# Fitting a minibinder to a DUF1249 protein

This site poses a mixed chemical problem. Aromatic and aliphatic side chains lie alongside carboxylates and exposed backbone groups, so a binder has to cover greasy surface without stranding polar atoms away from water. The target is a DUF1249 domain-containing protein from Gammaproteobacteria, possibly one domain of it, and the binder has 65 residues. All structures and binding effects described here are computed, not measured.

Target sequence: MDLANPKTLLRLGRPESFSGLMNLVDENYQRFQRLAPDYPLPFDTAVSRSESDFDLYLTVLERCRYTTTVHLTYRFSAGENTWRADPDVTLRLYHDAGVAEVVDSCRSRCDFLQDIDPQVGGWLQRQHARNLMVYKWLGYLLQHGHGFAMAARPRT

Starting binder: MSEFDPELTPAARREIIRIGDEFLAQGPTRDELEEFLEDFAEENANNRALIYSLGKYVMRRFRQQ

This is the structural model for those sequences.
């Protein structure tokens, strides 16, 4: 699904509308489930390798009764034994609602967007933009054969 | 790190059903649905679980009418 396509945007509702955001977070949950289909996730950390993309790192940050929070990133060397995580995304999965949203983390922030003042209407616009970026990125990851399924992963 | 924002209590879940059912009983249009949900999200911006759970419930029920 190409979100630059006007027909796709019409199907997702108005740009920056509540229904548009709901469609994105619904789709992000489904895309994440395709990427990591086992529930509860059977690992605390995992690496997905692809012949056509960078190594993808997943870390489970928090496990609650109805939510899971994960960190998903590439890692690039930034010199002197340091790492640049980019994109560097924290997702909160709401299993009872079947949605996944981008959240802030003290570990990193999405460099794709600046923080927007959370005034009336401001958080909706900010969340729409952040979750649209993740929607595109998860689609790219799936297209490049990334995955964390235990049954499909090669044994070490 | 904090679990307080991600989880709904059983009381909050009952409140979602009450609020959603009351709104839907009015026979709203699609535009009225959007306005209602946006207003709710603005009033509850710091409780994402509440916003998404209400939105999911109400949007699902609206489509079933």

The binder's helices 2 and 3 cover target F18, M22 and W123, while its N-terminal loop reaches target Y66 and T67. Each candidate is compared with the parent sequence, the best design up to that point.

## Helix 3 and the N-terminal loop

Carrying R48Q, the modelled complex appears less stable than with the parent sequence. On binder helix 3, R48 forms a salt bridge with target E101 and lies against target W123. Glutamine still touches E101 but makes no polar bond to it, which may explain the decline.

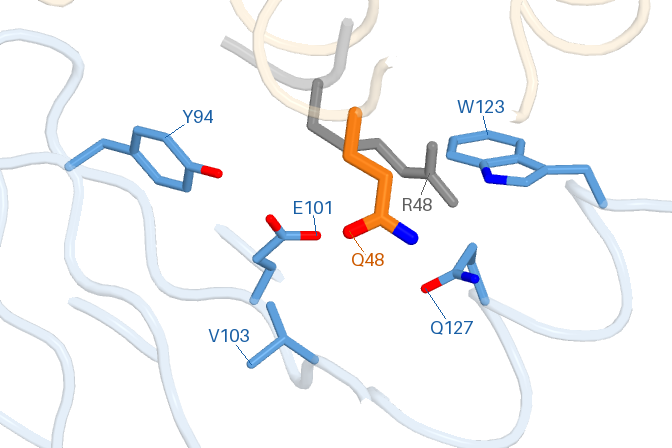
R48Q near target E101 and W123, with the old side chain gray, the new one orange and target residues blue. In every panel, a dashed line is a polar contact in that particular model; the description keeps to bonds found in a majority of the models.

The next candidate combines P6Y, E7V and M59K, and is predicted to impair binding. The binder shifts, and both loop positions leave target T67: Y6 moves to target D96, and V7 cannot replace glutamate's hydrogen bond. On helix 3, K59 trades packing against target F18, S19 and M22 for a hydrogen bond to S19. No single substitution can be blamed.

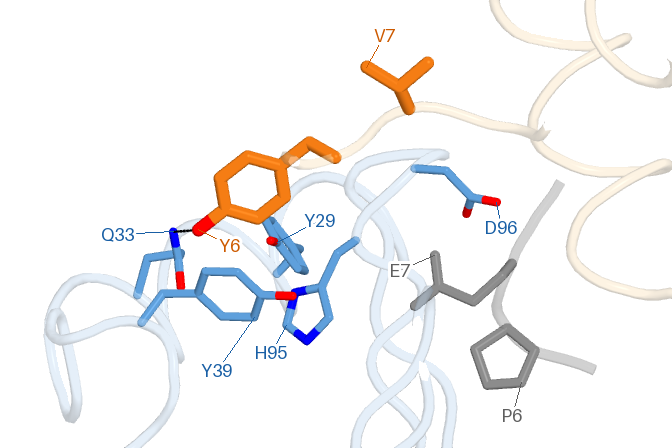
P6Y and E7V near target Y29, H95 and D96, with the old binder laid onto the new pose.

## The surface around target F18 and W123

In the E38S variant, the binder's predicted hold is essentially unchanged. On helix 2, E38 hydrogen-bonds to the backbone of target F18 and rests against F18 and L124, which serine hardly reaches. Binder E34 picks up packing on target S17 and F18, perhaps compensating. The parent sequence stays.

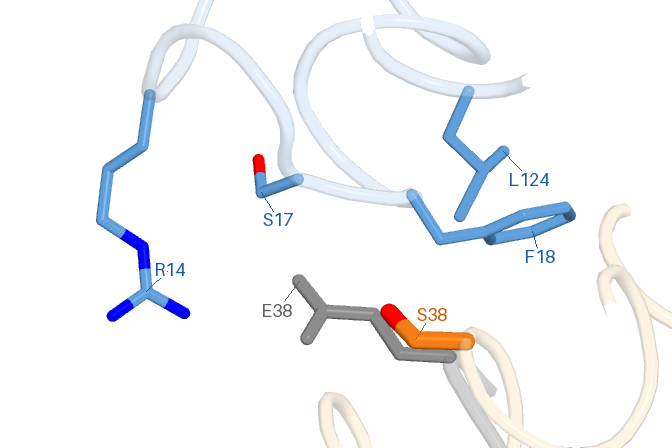
E38S beside target F18 and L124.

Together, E42A, R48K and I51S weaken predicted binding and shift the pose. A42 gains contact with target P118, but K48 fails to reproduce arginine's salt bridge to target E101. On helix 3, S51 gives up isoleucine's packing against target F18 and W123. Uncovering those rings is plausibly costly, though the substitutions are not tested separately.

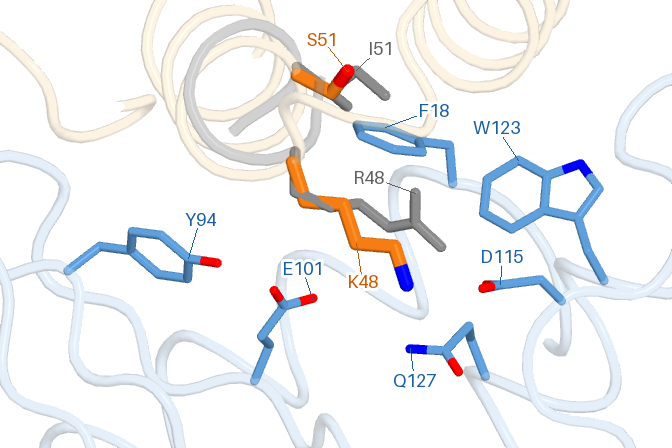
R48K and I51S near target F18, E101 and W123.

The L37I mutant should bind far less avidly than the parent sequence. L37, on helix 2, rests against target F18; with isoleucine, the binder cannot be placed reliably at all. Branching closer to the backbone changes the side chain's shape and suits a helix less well, either of which might matter.

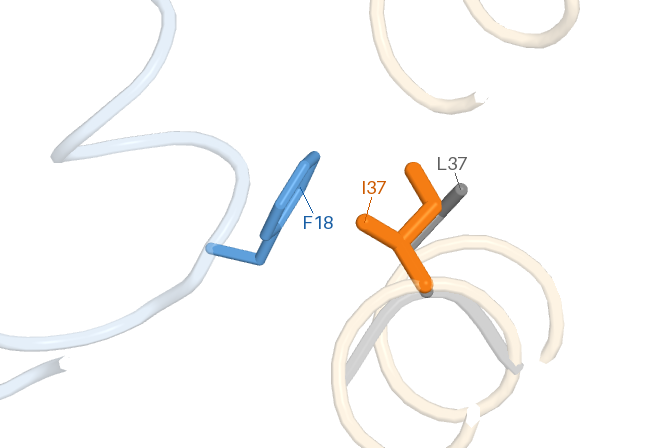
L37I beside target F18, with the variant laid onto the earlier design's pose.

## The target loop from C64 to T67

With E7D, the modelled complex appears more stable. In the binder's loop, E7 touches target Y66 and hydrogen-bonds to T67. Aspartate keeps both interactions and adds hydrogen bonds to the backbone of target R65, Y66 and T67. Being one methylene shorter probably positions its carboxylate to accept bonds from the backbone amides. E7D enters the parent sequence.

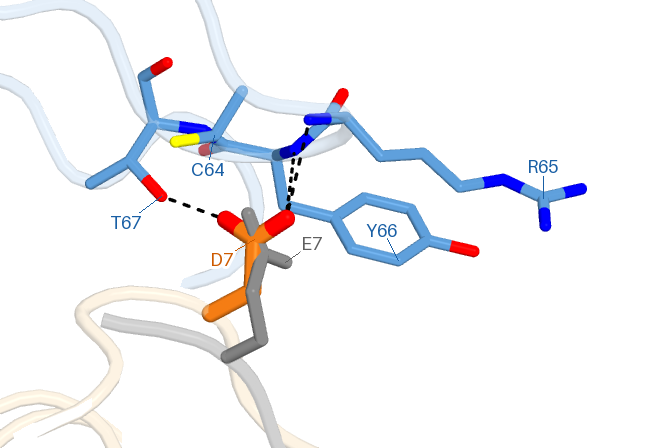
E7D against target C64, R65, Y66 and T67.

D7L, at the same position, sharply impairs predicted binding. Leucine resembles aspartate in shape, but its side chain cannot hydrogen-bond. The backbone network disappears, the pose moves, and binder R13 loses its salt bridge to target D96. This suggests that the loop's grip depends on polar bonds.

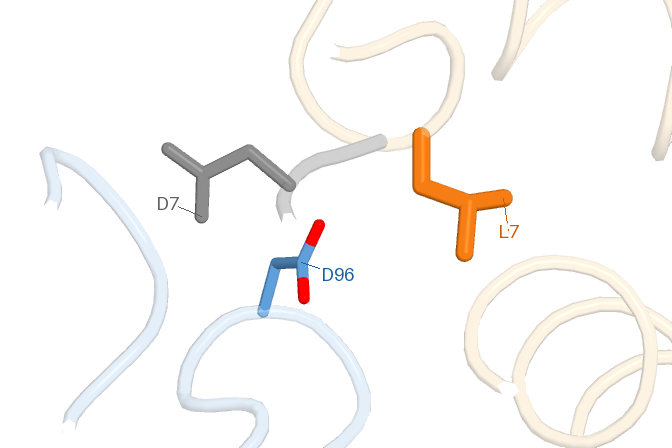
D7L near target D96, with the old binder laid onto the new pose.

## Helix 3 across target E101, Y94 and D26

In the candidate with M1I, R48L and K56N, the predicted hold is much weaker, and no dependable pose emerges. Binder M1 has no lasting target contact to lose. However, R48 pairs with target E101 and K56 with target D26, and neither replacement carries a charge. Removing both pairings is a plausible cause, although their shares are unknown.

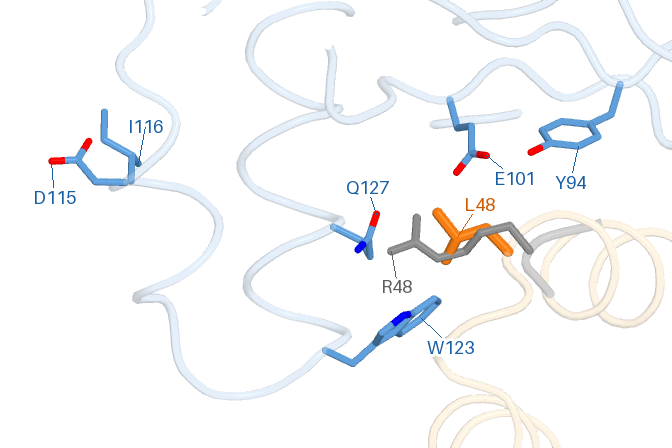
R48L among target Y94, E101 and W123.

The computed consequence of A45K, R48V and G55D is greatly weakened binding, again without a trustworthy pose. In the parent sequence, loop residue A45 only grazes target W123, and G55 on helix 3 sits near target F18 and M22. The substitutions bring charge toward these hydrophobic groups, while valine offers target E101 no polar partner. Any of these could contribute.

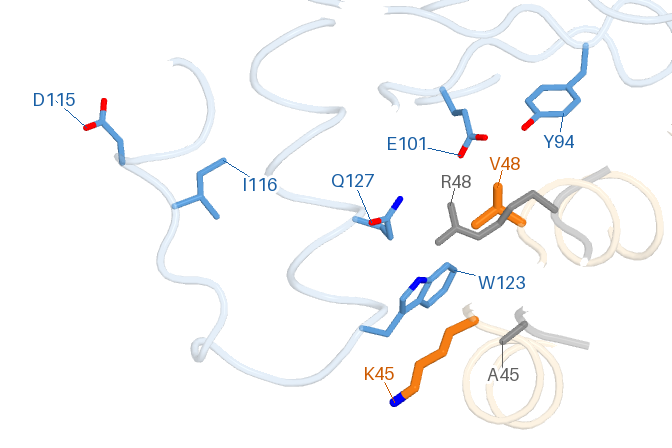
R48V and A45K near target E101, D115 and W123.

The R48S mutant should bind more avidly than the parent sequence. Serine gives up arginine's salt bridge and its packing on target Y94 and W123, but hydrogen-bonds to target E101. Meanwhile, binder E42 settles against target G122 and W123 and bonds to the W123 backbone. A positive charge is therefore dispensable here. A compact residue may let helix 2 seat better while still satisfying E101, which glutamine did not do. R48S is carried forward.

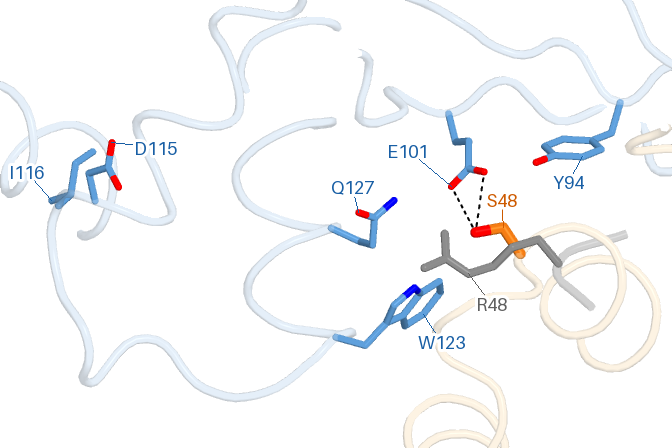
R48S among target Y94, E101 and W123.

Carrying A49H, the modelled complex appears about as stable as before. Histidine keeps alanine's contact with target Y94 and extends to target D96, forming a hydrogen bond. That bond may only repay the cost of displacing water from both groups. The parent sequence is retained.

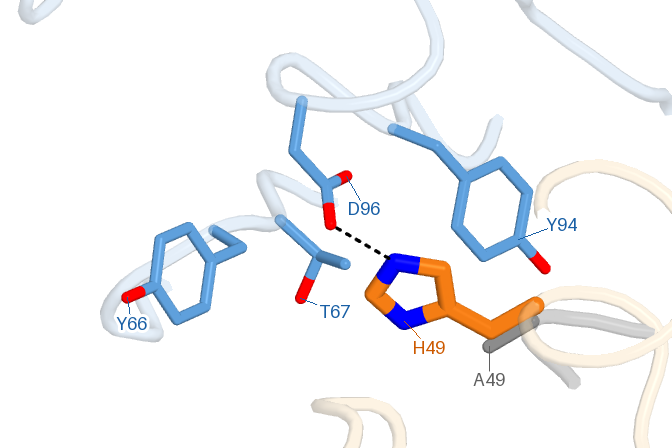
A49H beside target Y94 and D96.

K56R severely impairs predicted binding. Like lysine, arginine forms a salt bridge with target D26 and a hydrogen bond to the backbone of target A97, although its packing moves from target M22 to A97. These modest differences do not explain so large a loss.

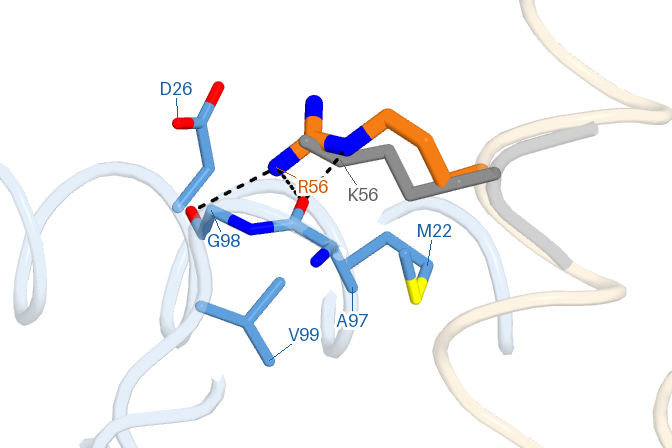
K56R near target M22, D26 and A97.

In the variant combining E34D, Y52M and K56R, the predicted hold is about the same, but the pose changes. D34 keeps hydrogen bonds to target S19. M52 still covers target M22 and W123 but lacks tyrosine's hydrogen bonds to target E101 and Q127. R56 now bonds to target Y94 and E101, both previously contacted by Y52, while binder D7 loses part of its backbone network. Arginine's effect thus seems to depend on its neighbours. This candidate is not adopted.

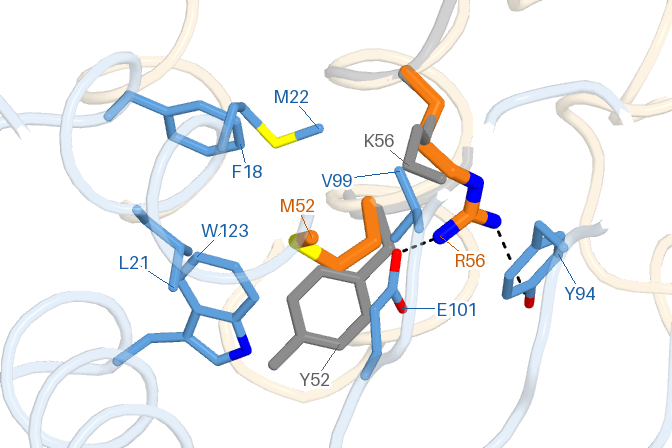
Y52M and K56R near target M22, Y94, E101 and W123, with the old binder laid onto the new pose.

## The polar rim: target D96, E101 and S19

Making A45S, A49H and S53R together strengthens predicted binding. S45 stays against target W123 without the earlier backbone hydrogen bond, and H49 rests on target Y94. On helix 3, S53 scarcely reaches the target, whereas R53 lies along Y94, forms a salt bridge with target D96 and hydrogen-bonds to target T67. Arginine is an appealing explanation, since A49H alone made little difference, but no candidate isolates it. All three substitutions join the parent sequence.

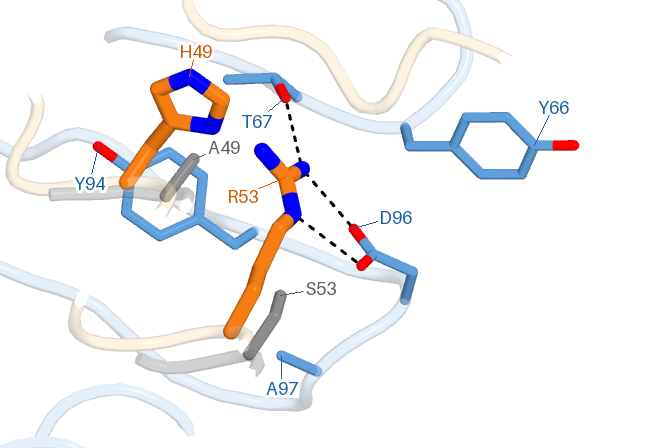
S53R and A49H near target T67, Y94 and D96.

The S48N mutant should bind much as the parent sequence does. Asparagine preserves serine's hydrogen bond to target E101, adds one to target W123 and packs against both. The extra contacts bring no clear gain, consistent with a short polar side chain being enough. Serine stays.

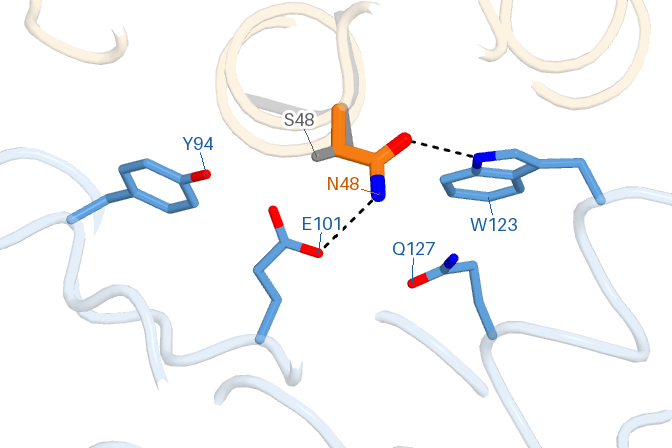
S48N beside target E101 and W123.

With E34T, the modelled complex appears about equally stable. On helix 2, E34 hydrogen-bonds to target S19 and to the backbone of F18 and S19, whereas threonine makes no persistent contact. Binder E42 also loses its bond to target W123. The contacts do not explain why these losses cost so little, and the parent sequence is kept.

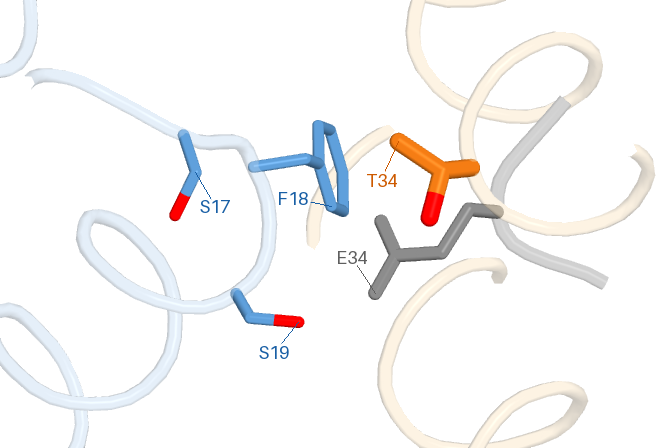
E34T near target S17, F18 and S19.

## What this target wants from a binder

The best design carries E7D, A45S, R48S, A49H and S53R. It is predicted to bind far better than the starting binder, with a confidently modelled interface.

Final binder: MSEFDPDLTPAARREIIRIGDEFLAQGPTRDELEEFLEDFAEENSNNSHLIYRLGKYVMRRFRQQ

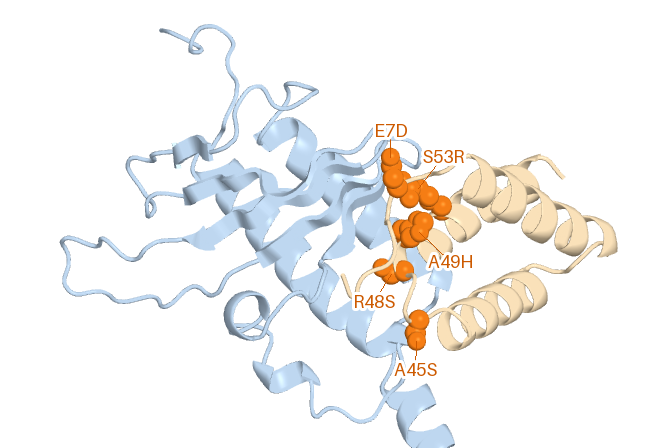
The whole final complex, with the target pale blue, the binder pale orange and side chains that differ from the start as orange spheres.

The predictions favor a hydrophobic centre, with binder L37, A41, I51, Y52 and M59 covering target F18, M22 and W123. Of these, only L37 is tested alone, and even isoleucine is disfavored there.

Around that centre, they favor polar groups of suitable length: aspartate at binder position 7 for the target's R65–T67 backbone, serine or asparagine at 48 for target E101, and lysine at 56 for target D26 and A97. Arginine at 53, facing target D96, is favored in company with S45 and H49. Binder positions 34, 38 and 49 appear more forgiving.

The modelled results argue against hydrophobic residues at 7, glutamine at 48, and arginine at 56 as a lone substitution. Combinations that put a hydrophobic residue at 48, serine at 51 or a charge at 45 and 55 also fare poorly, though the individual costs remain unresolved.